The surface this nanobody covered on its target, a TRASH domain-containing protein, was made largely of short β-strands, which offered backbone hydrogen bonds alongside aromatic and charged side chains.

Target sequence: MWENNRGTGELVAKDPVCGMFVDEKKTKFKSVYQGRDYFFCSAGCKKIFDKYPEKCLEEKSSSCCRC

Starting nanobody: QVQLQESGGGLVQAGGSLRLSCAASGSISGPHDDGWYRQAPGKEREFVAGINDGGRTLYADSVKGRFTISRDNAKNTVYLQMNSLKPEDTAVYYCAVLIRLDLPGSSVGLYYWAYWGQGTQVTVSS

This is the structural model for those sequences.
């Protein structure tokens, strides 16, 4: 599995569109919104976020966050 | 610092229900999100359901309407109620606690220190 030591966590970024974890150092899909970096698993998720960033960050609306 | 223990998995017939629990031990201070992920044989781990610090929920399309995530903060426990189970739901289910790291001054949004459980097997027979 991905952990060898119980209680040891890991640093992850979360794609605001689909909820998947991404390695910020390996993904090429990134946007800056309101002075903060957001990372994505795919170009599709980035495109959705760039069109409706406020909806993707509200977490109430599922219509924006389709993966 | 945080250890997670899933329970509630098992074998169930299609159309049945299961309720998974994820109890957290150790110190959880500050804002955090909770989530459930699953991994079927030969597939990548996928997001199932999440609940943020403010109580808002998000579901994968494949489970929306059938699964419900909830949290009992007094018990440091997160639940996944799984109804109308299908053979396609067969997987090892992992809970996650996601400690928010996007503090004031941070240049990264949605950035976390994630703790994972060991997983609980859910098998849905036809």
């Amino acid at each position: 599995m991905w952990e060898n030591n119980r209680g040891t966590g890991e640093l992850v970024a979360k794609d605001p569109v689909c909820g998947m974890f991404v390695d910020e150092k390996k993904t090429k899909f990134k946007s800056v919104y309101q002075g903060r970096d957001y990372f994505f698993c795919s170009a599709g998720c980035k495109k959705i976020f760039d069109k409706y960033p406020e909806k993707c960050l509200e977490e109430k609306s599922s219509s924006c966050c389709r993966c | 610092q945080v250890q997670l223990q899933e329970s509630g998995g098992g074998l169930v017939q299609a159309g049945g229900s299961l309720r998974l629990s994820c109890a957290a031990s150790g110190s959880i201070s500050g804002p955090h999100d909770d989530g459930w992920y699953r991994q079927a044989p030969g597939k990548e781990r996928e997001f199932v359901a999440g609940i943020n610090d403010g109580g808002r929920t998000l579901y994968a399309d494949s489970v929306k309407g059938r699964f419900t995530i909830s949290r009992d903060n007094a018990k440091n426990t997160v639940y996944l109620q799984m109804n109308s189970l299908k053979p396609e739901d067969t997987a090892v289910y992992y809970c996650a606690v996601l400690i928010r790291l996007d503090l004031p001054g941070s240049s990264v949004g949605l950035y976390y220190w994630a703790y994972w459980g060991q997983g609980t097997q859910v098998t849905v027979s036809s």

All structures and binding effects were computed by a model, not measured. Numbering runs sequentially along each chain rather than by an antibody scheme.

The binder's long third loop, CDR3, paired its backbone with the target's: S107 and G109 with target D37, and L110, Y112 and A114 with target K14, V12 and E10, respectively. Every swap was made in the binder, and each variant was compared with the baseline, the best design up to that point.

R56→D + L98→T + Y112→F left predicted affinity about unchanged. Position 56 let go of target E59 and K60, while T98 kept target F21 and added a hydrogen bond to target K14. F112 still lay against that lysine, suggesting the tyrosine hydroxyl was dispensable. Gains and losses may have cancelled as the pose shifted, and the starting design remained the baseline.

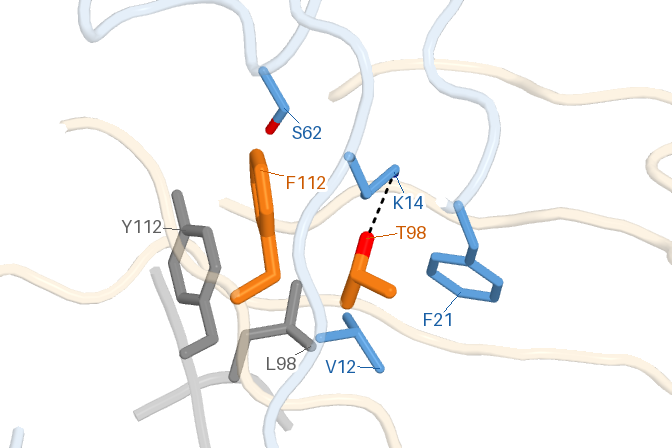
Y112→F and L98→T near target V12, K14, F21 and S62, with old side chains gray, new ones orange and target residues blue. Each close-up shows one of several predicted models, with close polar atoms joined by dashes; the text counts only contacts that most of the models share.

G109→W + L110→D + A114→Y underperformed in silico and was dropped. The variant could not be placed reliably, so its contacts were unknown. L110 had rested on target P16 and Y38, a largely nonpolar patch that would probably suit aspartate poorly.

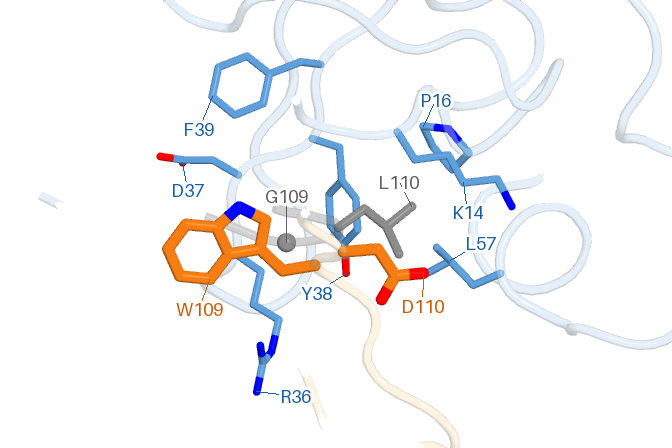
L110→D and G109→W beside target K14, P16, D37 and Y38.

With P104→L + G109→F + Y115→W, predicted affinity fell, and no dependable pose emerged. P104 had only grazed target R36, while Y115 had covered target T8 and G9. A ring had again replaced the backbone-paired G109, making crowding there a plausible but unproven cause.

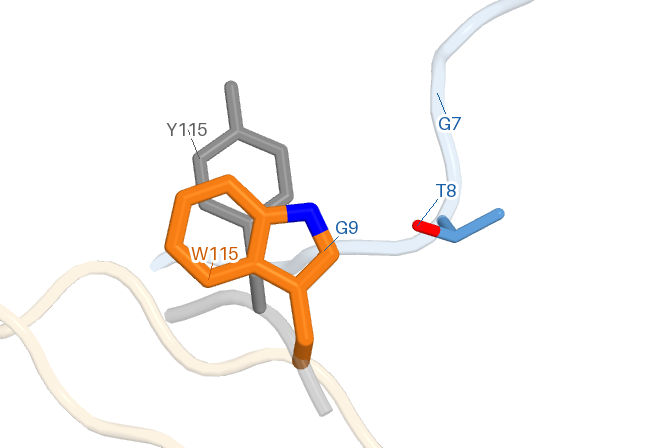
Y115→W beside target G7, T8 and G9.

V108→I + Y111→L + Y115→H outperformed the baseline in silico and replaced it. The larger I108 kept target F39 and also reached target E24. L111 gave up tyrosine's broad packing and its hydrogen bond to that glutamate, and H115 had no stable partner. In the shifted pose, binder D33 formed a salt bridge with target K14, which may have helped outweigh those losses.

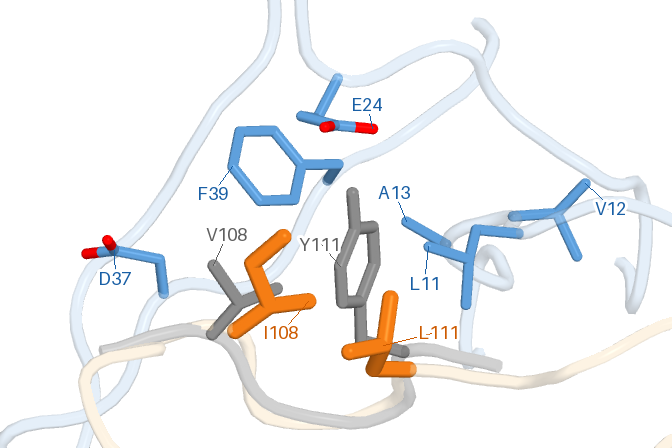
V108→I and Y111→L near target L11, V12, E24 and F39.

Predicted affinity rose sharply with A114→Q + H115→Y, and both swaps were carried forward. Q114 preserved the backbone bond to target E10, and the restored tyrosine brushed target G7 through G9. The pose moved again: binder D33, L58 and L110 gained packing on target F21, M20 and K14, respectively, while framework residues Y37 and W116 of the binder left target F21. The modest contacts of the swapped residues did not explain so large a gain.

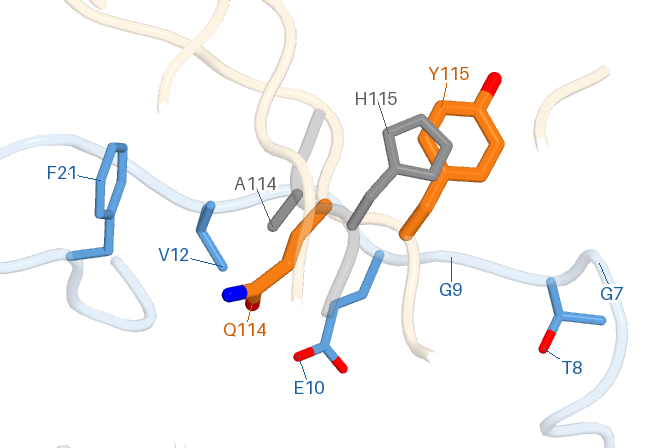
A114→Q and H115→Y near target G7, T8, G9 and E10.

I108→T + L110→I underperformed this new baseline in silico. T108 stayed on target F39 but traded packing against target E24 for a hydrogen bond, and I110 kept all of leucine's partners. An exposed hydrogen bond competes with water and may not have repaid the lost nonpolar contact, though isoleucine's different shape could also have mattered.

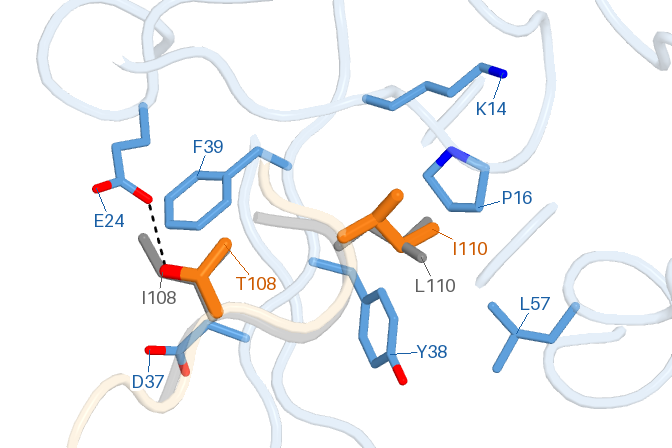
L110→I and I108→T among target P16, E24, Y38 and F39.

For D34→H + I108→V + W113→P, predicted affinity fell steeply, leaving no trustworthy pose. D34 had lacked a steady partner, and valine had been accommodated at 108 in the starting design. That pointed tentatively to position 113, previously against target G9 through L11, where proline could have distorted the paired backbone on either side.

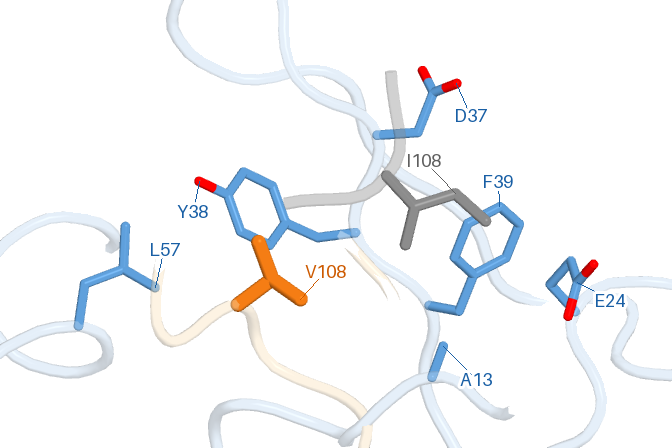
I108→V, overlaid on the baseline pose, near target E24 and F39.

I108→G + L110→V + L111→E underperformed by a wide margin in silico, and its placement was uncertain. The swaps removed the side chain lying on target E24 and F39, shortened the one on target P16 and Y38, and put a charge where leucine had met target L11. Loss of nonpolar packing was a likely explanation.

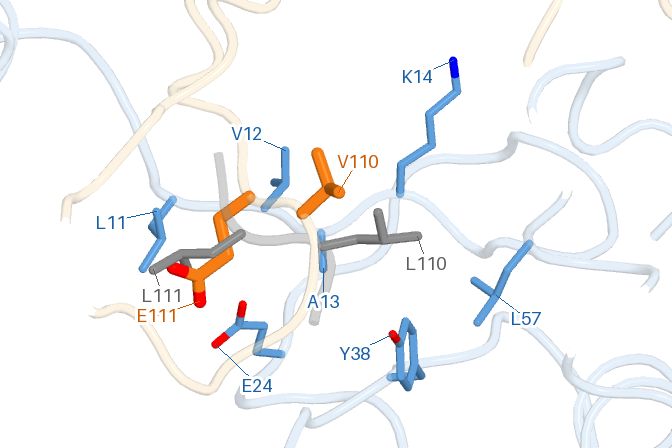
L110→V and L111→E near target L11, V12, K14 and Y38.

S106→Y + S107→K + Y112→E brought a large fall in predicted affinity, with no reliable structure to inspect. S106 had merely skimmed target R36, but S107 had hydrogen-bonded to target D37, and Y112 had lain against target K14 and F21. Although the new charges looked complementary to that aspartate and lysine, they probably could not replace an aromatic ring's packing.

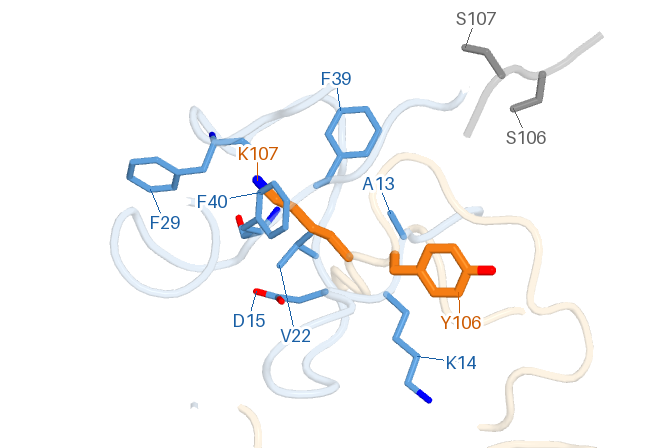
S107→K and S106→Y, overlaid on the baseline pose, with target K14, D15 and F39.

L98→F + S107→N + W113→A raised predicted affinity and became the baseline. F98 extended leucine's contact with target F21 to target V12. N107 lost serine's side-chain bond to target D37 but kept the backbone pairing and reached the backbone of target G35. A113 touched only target G9, while binder Q114 settled onto target E10 and V12. Tryptophan's bulk thus seemed unnecessary, although no single swap could be credited.

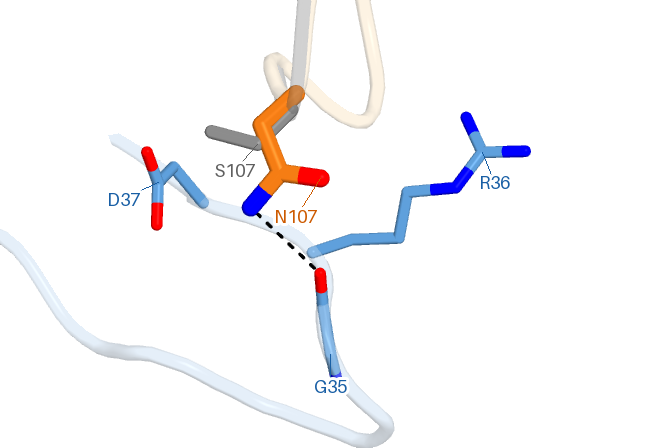
S107→N beside target G35, R36 and D37.

D33→Y + N107→E strongly underperformed in silico. Y33 lay against target K14 and F21 but could not keep the salt bridge to the lysine. E107 lost the bond to target G35 and brought its negative charge close to target D37. Poorer electrostatics at both sites plausibly accounted for the result.

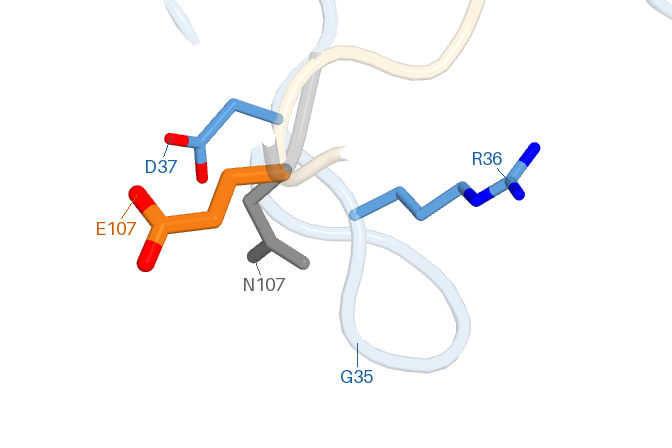
N107→E beside target G35, R36 and D37.

Predicted affinity fell far below the baseline with F98→I + L111→I + Y112→E, and the binding mode was unresolved. L111 had made only glancing contact, whereas both aromatic residues had leaned on target F21. Removing their rings together probably dismantled that cluster.

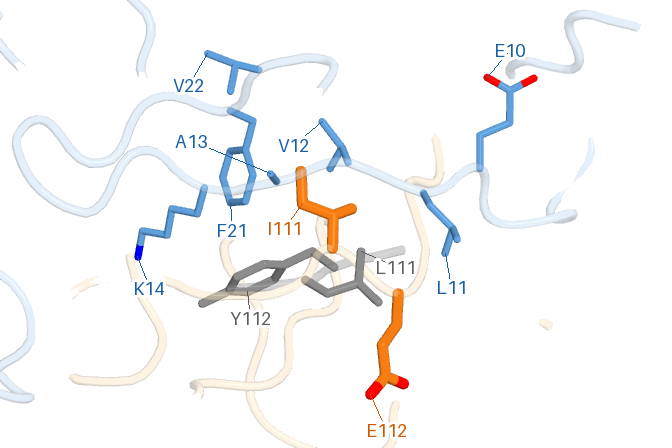
Y112→E and L111→I, overlaid on the baseline pose, near target V12, K14 and F21.

N52→H + L58→V + G109→H underperformed heavily in silico. H52 gained a hydrogen bond to target K14, and H109 bonded to target R36 and lay against target Y38. However, V58 no longer reached target M20, binder N107 lost target G35, and binder L110 lost target Y38. The histidine at 109 may have displaced contacts worth more than those it added.

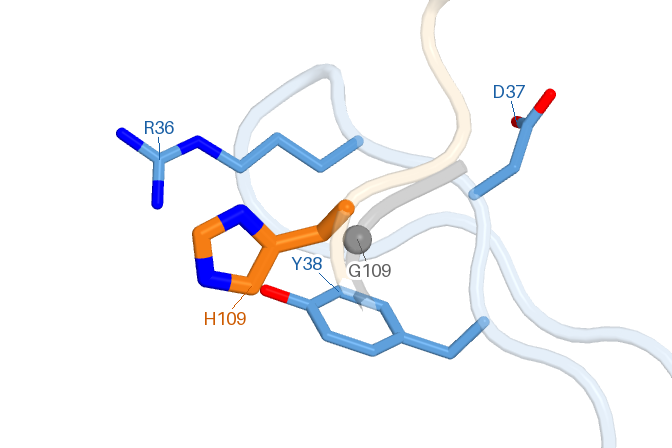
G109→H beside target R36, D37 and Y38.

With F98→P + N107→S, predicted affinity fell greatly, and no pose could be trusted. Serine had served at 107 in earlier baselines, so proline was the likelier cause. It removed the ring that had covered target V12 and F21, and may have bent the base of CDR3.

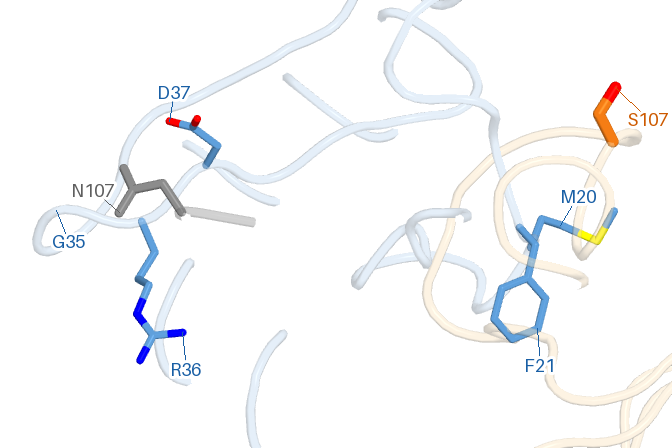
N107→S, overlaid on the baseline pose, near target G35, R36 and D37.

D33→E + G109→M underperformed severely in silico and could not be positioned with confidence. Glutamate kept the charge that had paired with target K14, but its extra length may have spoiled the geometry. Methionine, like the other replacements for G109, added bulk where the loop ran close to target D37.

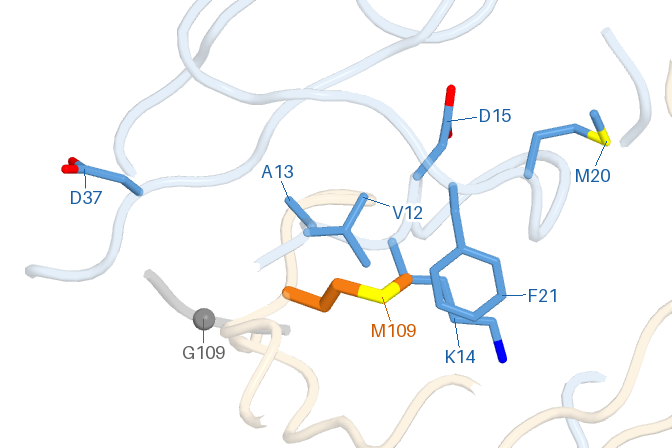
G109→M, overlaid on the baseline pose, with target K14, F21 and D37.

L110→I + L111→F + Y112→W lowered predicted affinity sharply. F111 gained packing on target A13, E24 and F39, and W112 retained tyrosine's partners. Yet I110 stopped packing against target K14 and P16, binder I108 lost target E24, and binder N107 lost its bonds to target G35 and D37. Because I110 had kept its contacts in an earlier variant, the larger rings may have pushed the loop out of place.

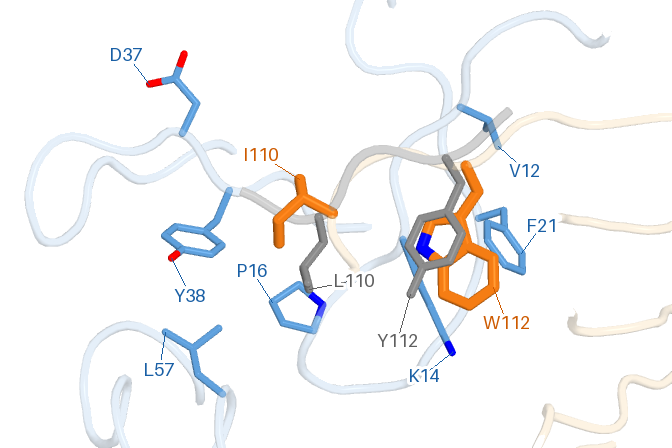
L110→I and Y112→W among target K14, P16, F21 and Y38.

The best design overall carried L98→F + S107→N + V108→I + Y111→L + W113→A + A114→Q, and it far outperformed the starting nanobody in silico.

Final sequence: QVQLQESGGGLVQAGGSLRLSCAASGSISGPHDDGWYRQAPGKEREFVAGINDGGRTLYADSVKGRFTISRDNAKNTVYLQMNSLKPEDTAVYYCAVFIRLDLPGSNIGLLYAQYWGQGTQVTVSS

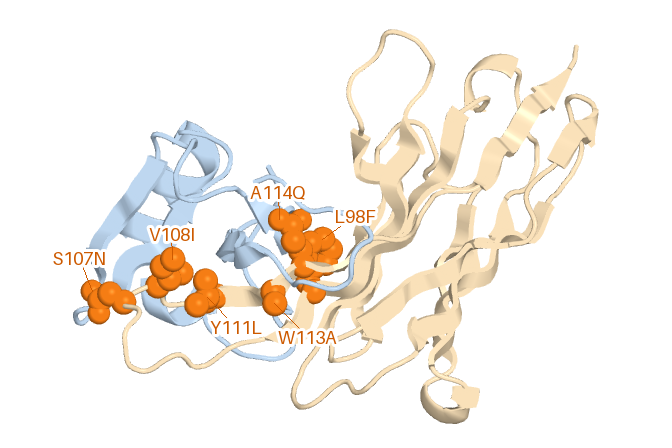
The final complex, with the target pale blue, the binder pale orange and side chains that differ from the start as orange spheres.

Against this target, the predictions favored a CDR3 whose backbone paired with target D37, K14, V12 and E10 through binder positions 107, 109, 110, 112 and 114. Since swaps always came in groups, the side-chain preferences remained inferences. The favored loop had a neutral polar residue at 107, isoleucine at 108 against target F39, glycine at 109, and leucine at 110 against target P16 and Y38. Aromatic rings at 98 and 112 covered target F21, aspartate at 33 paired with target K14, and leucine at 58 met target M20. Glutamine at 114 and tyrosine at 115 did well together, while 111 and 113 needed no large ring.

The predictions disfavored variants with bulk at 109, proline at 98 or 113, β-branched residues at 110, or acidic side chains at 107 and 110 through 112. Extra side-chain contacts were not expected to help when they came at the cost of the loop's backbone pairing or its hold on target Y38.